Nanobody variants against an Actinomycetes HEAT repeat protein

Target, a HEAT repeat protein from Actinomycetes: MALTLENAIIQLSDRASAKRRSAAKRLRKLADETAGPALLHSLQGEIGDRRTWETQYEMIMALGACGYRPAVGFLAELAKQPTDDTALHLALGDSIVRLRSPQEGFAAPLEWCLDRGDPSLVDGALRAVAALRAVLDAGTVDRVLDFLDPLDPYDGLRFWAAVAATEWPGERVHTFLESCVAGPRADVADAAATSLESRYQS

Starting nanobody, numbered sequentially along its chain: EVKLVESGGGLVQPGGSLRLSCAASGSLSLLFTVGWYRQTPGKQRDLVADINYFRGTHYGDSVKGRFTISRDNTKNTVYLQMNSLKPEDTAVYYCYGEDFELEDYWGQGTQVTVSS

Computed backbone of the complex, before any changes:
């Protein structure tokens, strides 16, 4: 039986991390902005314990999903801190794009993530771009591809760009997708092939 | 769209082992959480094991220490190694996935029967 909005908010304060995680995930699914203040408060208490990264991940994702824009400042400060926790930075990039894009478009938050130079943050931002089917202008596309071009093709960081590129303009994107199809990772190659097929049928 | 297809089920004696595989058409990299649930007739599906994109794992209490889940995104496959099988492990085992937008995907199930 799935938690109601009210009960999920209450459960964010449970002593057990697994229950706080389940509540955050439920609130992520509900995507109701009224949960935003409770989610932000809970995340601020959660962030100090590296053992609870899965719970922190879900709280960050829930903030992005529910659209609670007042959280942007706190998430941006977390994203600026050095960390070895790639999962957290992936969630931060994803949520920052979701929170900022309705008012600012996709270029500003995506380029903010690119300016940090953190591959996990950029990967999360691109995941949000892909999920939201964002159409990026050519200049922004060039920034993304400039970031990805020098990276190790075995690392998988091209995956979400390959997914998102279905919606992107230009011949450089076509070249990028073809290089991904020929690349060393089957998951990236399959995503790129799917995007090439979709682009031809549009 | 992701399609999940199980294999590796069958009949085994108590104390034996089986390895289940789940092939994900499309791309397993689209799924944040993947795993296995099992169901006996007339009961709800119970979590057996799941593994997230960052390889965090969770196991049902009755299988912990005996079962091991793994995922290989480059082969689009999830594995469940089941050791020390007991008659109470008899069930239909369903591959399960959840994408980053929280949409659920279920396989058709594979029967595991532990019987002497």
């Amino acid at each position: 039986m799935a938690l109601t909005l009210e009960n999920a908010i209450i459960q964010l304060s449970d002593r057990a991390s697994a229950k706080r995680r389940s509540a955050a995930k439920r609130l992520r699914k509900l995507a109701d902005e009224t949960a935003g203040p409770a989610l932000l408060h809970s995340l601020q208490g959660e962030i100090g314990d590296r053992r609870t990264w899965e719970t922190q991940y879900e709280m960050i994702m829930a903030l992005g999903a529910c659209g609670y824009r007042p959280a942007v400042g706190f998430l941006a400060e977390l994203a600026k801190q050095p960390t070895d926790d790639t999962a957290l930075h992936l969630a931060l990039g994803d949520s920052i794009v979701r929170l900022r894009s309705p008012q600012e478009g996709f270029a500003a938050p995506l380029e903010w993530c690119l300016d940090r130079g953190d591959p996990s943050l950029v990967d999360g931002a691109l995941r949000a771009v892909a999920a939201l089917r964002a159409v990026l202008d050519a200049g922004t596309v060039d920034r993304v591809l400039d970031f990805l071009d020098p990276l190790d093709p075995y690392d998988g960081l091209r995956f979400w760009a390959a997914v998102a590129a279905t919606e992107w303009p230009g011949e450089r994107v076509h070249t990028f997708l073809e290089s991904c199809v020929a690349g060393p990772r089957a998951d990236v190659a399959d995503a790129a092939a799917t995007s090439l097929e979709s682009r031809y049928q549009s | 769209e992701v399609k999940l297809v199980e294999s590796g089920g069958g009949l085994v004696q108590p104390g034996g082992s089986l390895r289940l595989s789940c092939a994900a058409s499309g791309s397993l990299s689209l799924l944040f959480t993947v795993g296995w649930y099992r169901q006996t007739p007339g009961k709800q599906r119970d979590l057996v094991a799941d593994i997230n994109y960052f390889r965090g794992t969770h196991y049902g209490d009755s299988v912990k220490g005996r079962f091991t889940i793994s995922r290989d995104n480059t082969k689009n496959t999830v594995y469940l190694q089941m050791n020390s099988l007991k008659p109470e492990d008899t069930a239909v085992y369903y591959c399960y996935g959840e994408d980053f937008e929280l949409e659920d995907y279920w396989g058709q199930g594979t029967q595991v029967t532990v019987s002497s």

The structures and binding effects described here all come from computation, not measurement.

Round 1. F32W+L102F changes two binder loops. F32 in CDR1 rests against target Y57, and L102 in CDR3 against target R28 and K29. The predicted result is a large setback. W32 still meets Y57 and F102 adds target K25, so the contacts do not explain the loss. The starting sequence remains the working design.

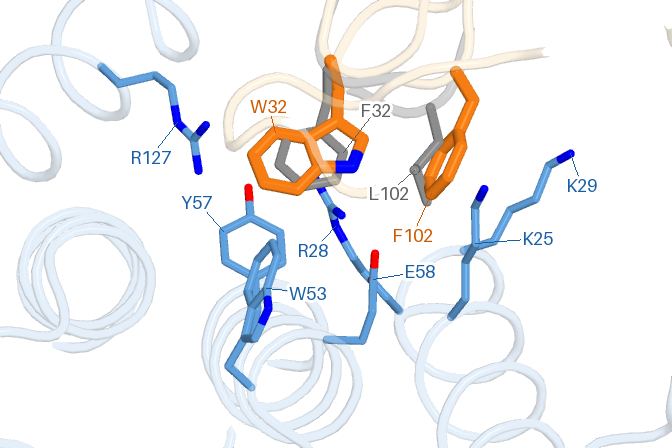
L102F and F32W near target K25, R28, K29 and Y57, with old side chains gray, new ones orange and target residues blue. Here and below, any dashes link polar atoms that lie close in one sampled model; the text goes by what most predictions agree on, which may be fewer bonds.

Round 2. F54D+F100D replaces two aromatic rings with acids. F54 in CDR2 lies against target W53, Y57, A87 and L90; F100 in CDR3 contacts target R127 and W160 and makes a backbone hydrogen bond to R28. Introduced into the working design, the pair produces a large loss in predicted binding. The binder sits differently: D54 keeps only W53, and D100 forms a salt bridge with R28 but approaches the like-charged target E58. The new polar contacts probably cannot repay the lost nonpolar packing.

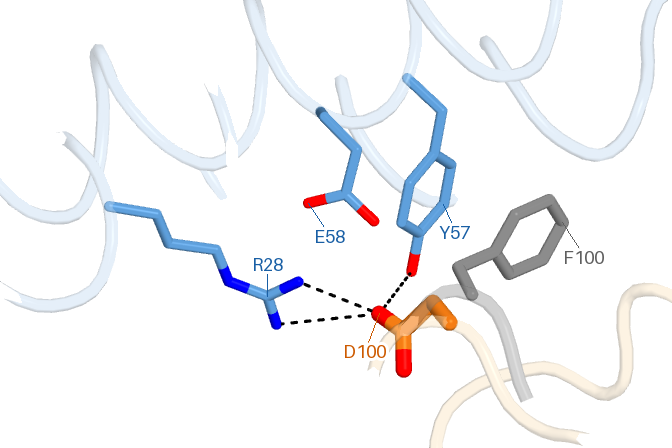
F100D near target R28, Y57 and E58, with the old binder laid onto the new pose.

Round 3. F32Q+G56S removes the ring resting on target Y57 and adds a side chain to a CDR2 glycine that grazes target E54. Once these mutations are made, the predicted interaction is strengthened. Q32 hydrogen-bonds to target R28 and S56 to E54. Neutral polar groups plausibly suit these charged partners, though the two contributions cannot be separated. Both enter the working design.

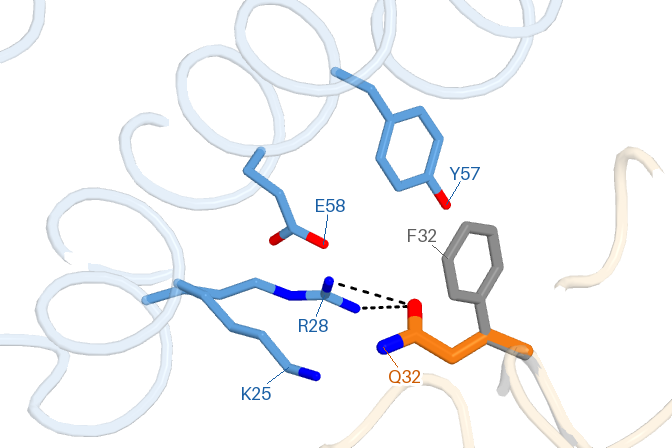
F32Q among target K25, R28, Y57 and E58.

Round 4. L30F+L102W enlarges two leucines. L30 in CDR1 touches target F159 and W160, while L102 lies along target K25, R28 and K29, with a backbone hydrogen bond to K29. The prediction is a large setback. No reliable binding arrangement emerges, so there are no contacts to explain it, and the pair is dropped.

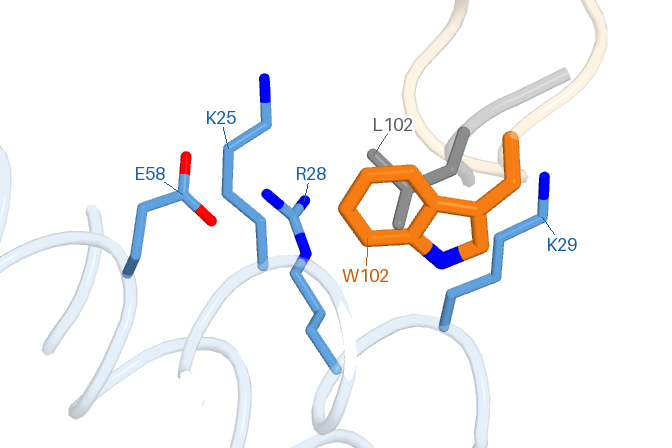
L102W with target K25, R28, K29 and E58.

Round 5. S29L+L30V+Y53H+F100I spans all three loops. Binder S29 hydrogen-bonds to target D187, L30 touches F159 and W160, binder Y53 skims L90, D123 and W160, and F100 meets R127 and W160. The set produces a large loss in modelled binding and is discarded. V30 keeps its partners and H53 bonds to R127, but L29 cannot bond to D187, I100 misses W160, and binder N76 loses its hydrogen bond to target D190. Any of these losses may contribute.

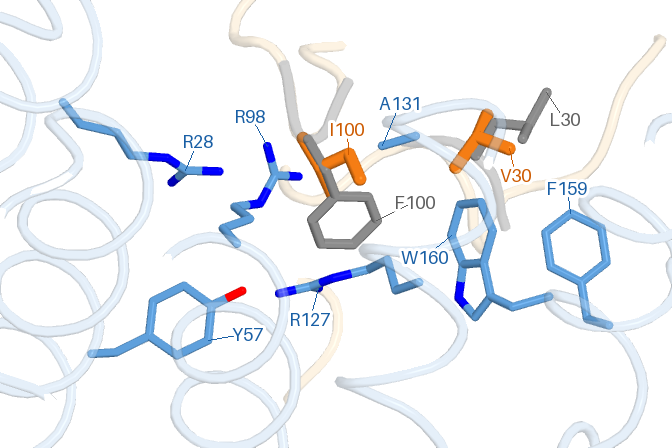
F100I and L30V near target R28, R127, F159 and W160.

Round 6. L30F+F100I+L102T alters the residues facing target F159 and W160, R127 and W160, and K25, R28 and K29, respectively. With these mutations, the predicted interaction is severely undermined. F30 additionally reaches target V163, but T102 gives up K25, I100 again misses W160, and binder S29 stops packing against D187. Reduced coverage by CDR3 is a possible cause, and none is kept.

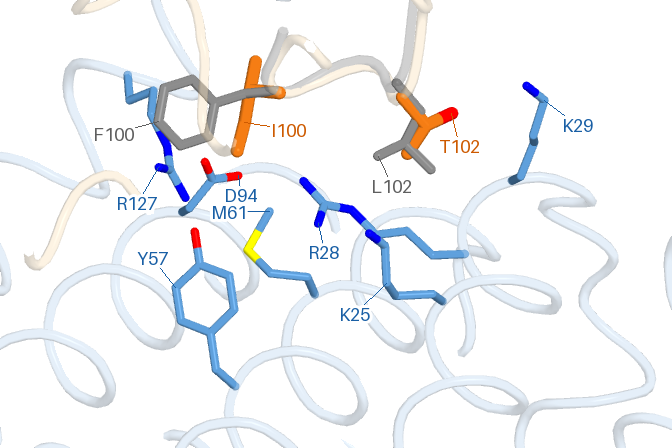
F100I and L102T near target K25, R28, K29 and R127.

Round 7. L30F+H58N+L102W combines the mutations of round 4 with a change to CDR2 residue H58, which only brushes target E54. The computed outcome is a large setback. Again the binder finds no dependable placement, so N58 does not rescue the two larger rings, and the working design stands.

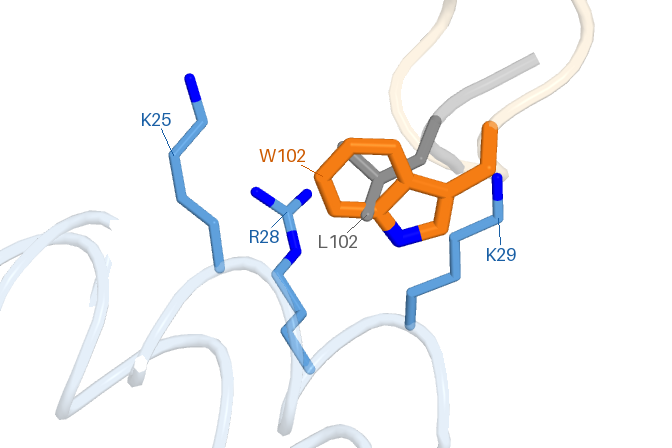
L102W with target K25, R28 and K29.

Round 8. S27G+L30P+F54L+E101L alters S27 and L30, both against target F159, along with F54 on the target W53 and Y57 patch and E101, which forms a salt bridge with target R98. Together they produce a large predicted loss in binding and are rejected. The complex is too uncertain to interpret, although proline could distort CDR1 and leucine cannot maintain a salt bridge.

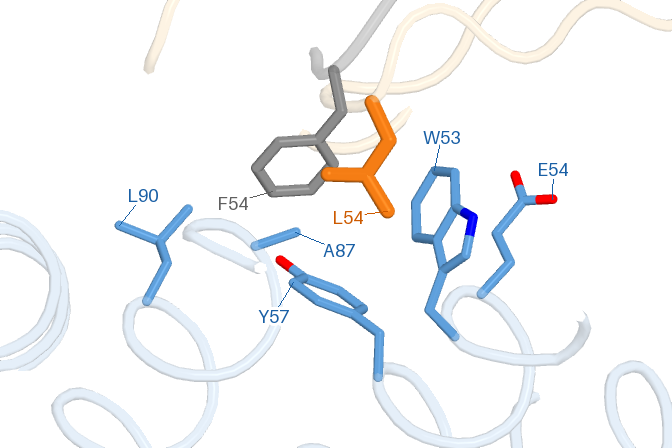
F54L with target W53, Y57, A87 and L90.

Round 9. F54L+F100L+E101V puts aliphatic residues in place of the rings facing target W53 and W160 and the acid paired with target R98. Once they are in, the predicted interaction is greatly weakened, and the set is dropped. No trustworthy pose results. The smaller leucines may be poor substitutes for flat rings on these aromatic surfaces.

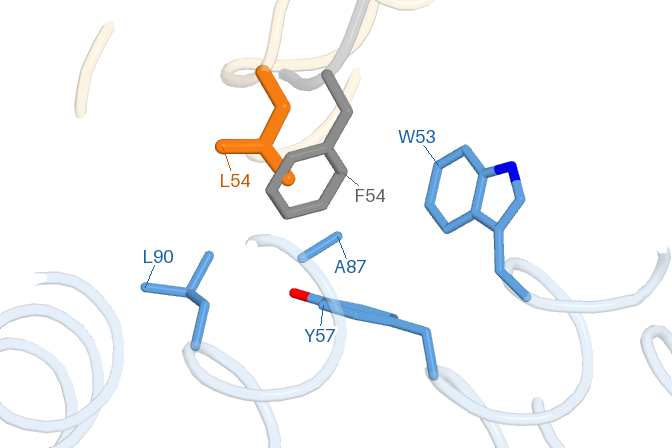
F54L beside target W53, Y57, A87 and L90.

Round 10. G26Q+F54W+F100H+E101V changes the same three positions, plus a CDR1 glycine that grazes target D190. The prediction is a neutral change, and the working design stays. Q26 makes no lasting contact, W54 holds target W53, Y57 and A87, and H100 retains R127 and W160 while adding a hydrogen bond to R127. The R98 salt bridge and the bond from binder N76 to D190 disappear, but binder Q32 and H58 gain bonds to target E58 and E54. The contrast with round 9, which also carries V101, suggests that rings matter at one or both of positions 54 and 100.

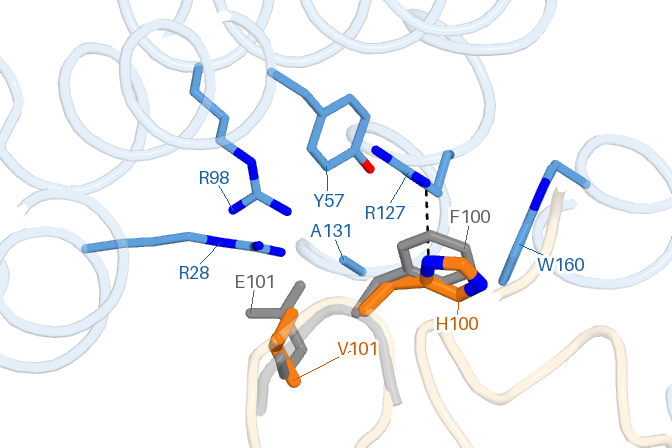
F100H and E101V near target R98, R127, A131 and W160.

Round 11. F100Y+L102M adds a hydroxyl to the ring on target R127 and W160 and replaces the leucine along target K25, R28 and K29. The pair produces no net change in predicted binding and is not adopted. Y100 keeps the contacts of phenylalanine, and M102 keeps R28 and K29. Binder S27 gains contact with target D187, while N52 loses a hydrogen bond to E54. Similar shape and chemistry probably account for the tolerance.

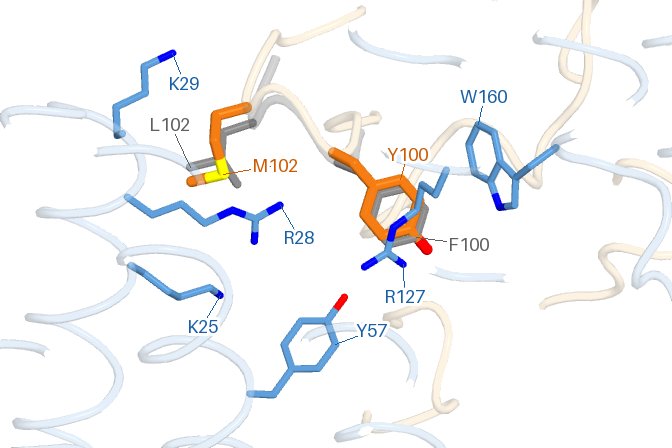
F100Y and L102M near target R28, K29, R127 and W160.

Round 12. Q32L+F100Q replaces the glutamine bonded to target R28 and the ring against target R127 and W160. With both made, the modelled interaction is badly undermined, and neither is retained. L32 trades the hydrogen bond for packing on target Y57. Q100 has the same partners as F100, but a flexible amide probably covers them less well than a ring. Either mutation could be responsible.

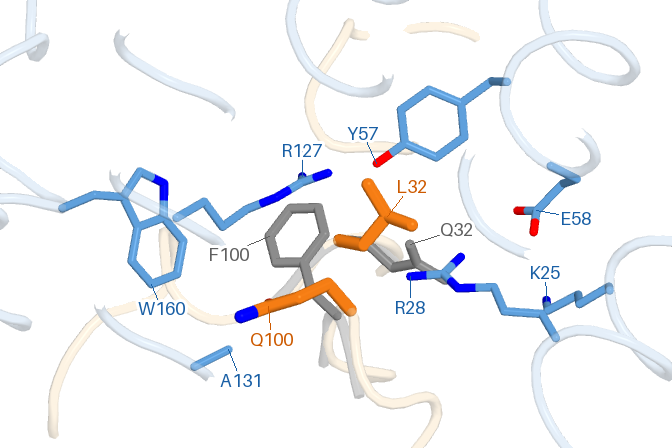
F100Q and Q32L near target R28, Y57, R127 and W160.

Round 13. F54Y+H58W+F100V changes the ring on target W53, Y57, A87 and L90, the histidine skimming target E54, and the ring on R127 and W160. The predicted result is a setback, so the working design is unchanged. Y54 retains only A87, W58 finds no steady partner, and V100 misses W160. Binder S27 gains hydrogen bonds to the target backbone at D187 and A191, apparently too little to offset the lost packing.

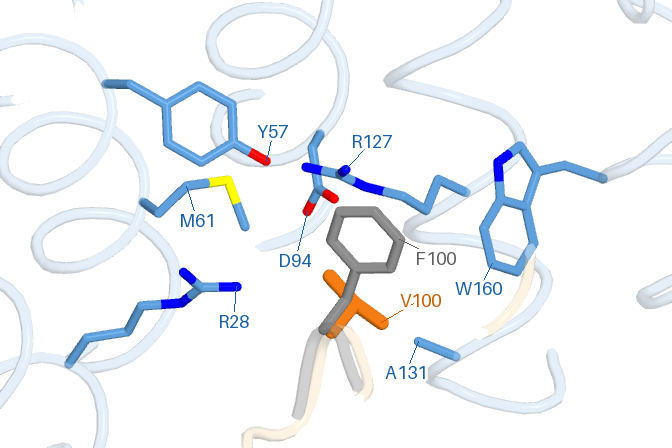
F100V near target R28, R127 and W160.

Round 14. L30F+T33D+L102W enlarges the leucines on target F159 and W160 and on K25, R28 and K29, and places an acid at CDR1 residue T33, which has no stable contact. Introduced into the working design, the set produces a gain in predicted binding and is carried forward. The pose shifts: F30 adds target V163, W102 reaches M61 and A65, and D33 forms salt bridges with K25 and R28, despite the nearby target E58. Binder D50 also pairs with K25, Q32 moves from R28 to Y57, and S29 loses D187. Only T33D distinguishes this variant from round 4, so the acid makes the difference in this combination, probably by anchoring the binder to the basic helix.

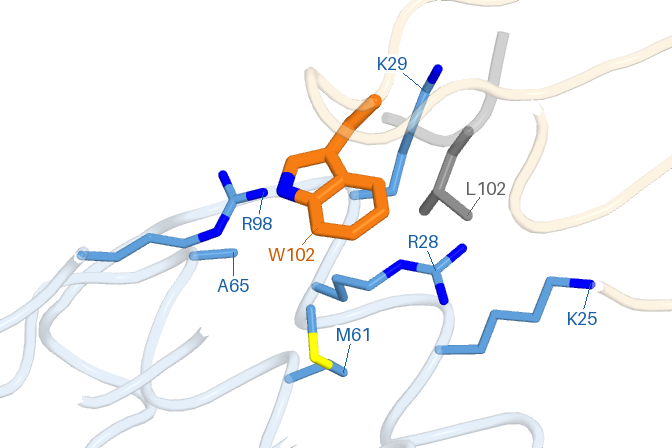
L102W among target K25, R28, K29, M61 and A65.

Round 15. Y53D+R55G+H58N+D99S changes three CDR2 residues and one in CDR3. In the working design, Y53 packs against and hydrogen-bonds to target W160, H58 contacts target R21 and E54, and R55 and D99 have no steady partners. Once these mutations are made, the predicted interaction is strengthened, and all four are kept. None of the new residues holds a steady contact, so the benefit seems indirect and its source is unclear. The pose shifts again, with binder S27 and S29 gaining hydrogen bonds to target D187, while Q32 leaves Y57 and D33 loses R28.

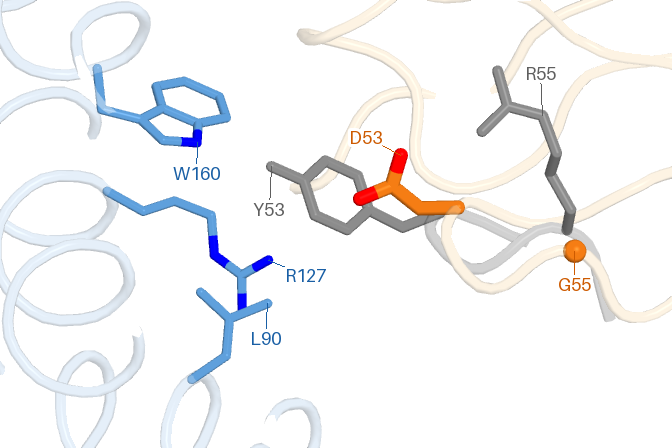
Y53D and R55G with target L90, R127 and W160.

Round 16. F30V+D33Y+N52Y+S56Y alters F30 on target F159, W160 and V163, D33 paired with target K25, N52 grazing target E54, and S56 bonded to E54. The computed outcome is a large setback, and the set is discarded. No credible pose is found. Loss of the D33 charge is a plausible cause, as is crowding by three tyrosines.

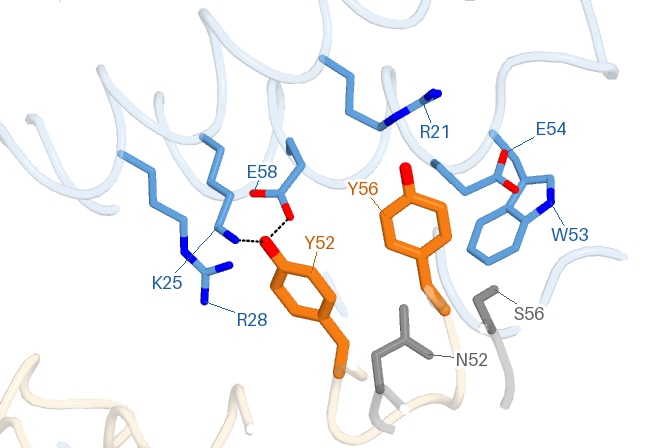
S56Y and N52Y with target R21, K25, W53 and E54.

Round 17. F100E+E101Y replaces the ring on target R127 and W160 and the acid that pairs with target R98 and touches A131. The pair produces a large loss in predicted binding and is not kept. The binder's placement is unresolved, but the result fits the poor showing of every variant with a nonaromatic residue at position 100.

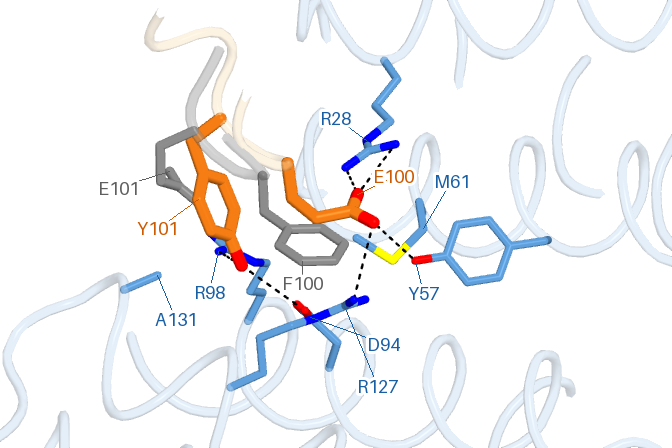
F100E and E101Y with target R28, R98, R127 and A131.

The best design overall is that of round 15, carrying L30F+F32Q+T33D+Y53D+R55G+G56S+H58N+D99S+L102W. It has a confidently modelled interface and is predicted to bind far better than the starting nanobody.

Final sequence: EVKLVESGGGLVQPGGSLRLSCAASGSLSFLQDVGWYRQTPGKQRDLVADINDFGSTNYGDSVKGRFTISRDNTKNTVYLQMNSLKPEDTAVYYCYGESFEWEDYWGQGTQVTVSS

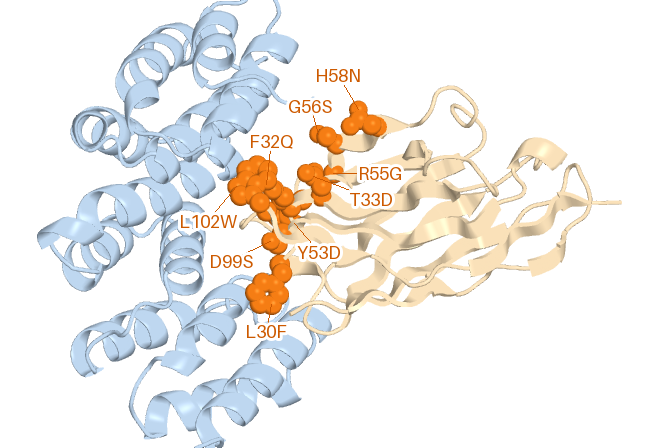
The whole final complex, with the target pale blue, the binder pale orange and side chains that differ from the start as orange spheres.

For this target, the predictions favor aromatic packing flanked by complementary polar groups. Binder F54 covers target W53, Y57, A87 and L90, and F100 covers R127 and W160. Tryptophan at 54 and histidine or tyrosine at 100 appear in neutral variants, whereas every variant with a nonaromatic residue at either position fares worse, as does the one with Y54. F30 on target F159, W160 and V163 and W102 along K25, R28 and K29 are favored together only in the company of D33, the acid that pairs with K25.

Around these, the models favor neutral hydrogen-bonding side chains: Q32 for target R28, S56 for E54, and S27 and S29 beside F159 and D187. Binder E101 pairs with target R98, though one neutral variant does without it. Framework T74 and N76 extend the interface to target R185, A186, D187 and D190, while binder positions 53, 55, 58 and 99 need no direct contact. The predictions argue against stripping the rings from 54 and 100, returning to a hydrophobic residue at 32, or enlarging both 30 and 102 without the acid at 33.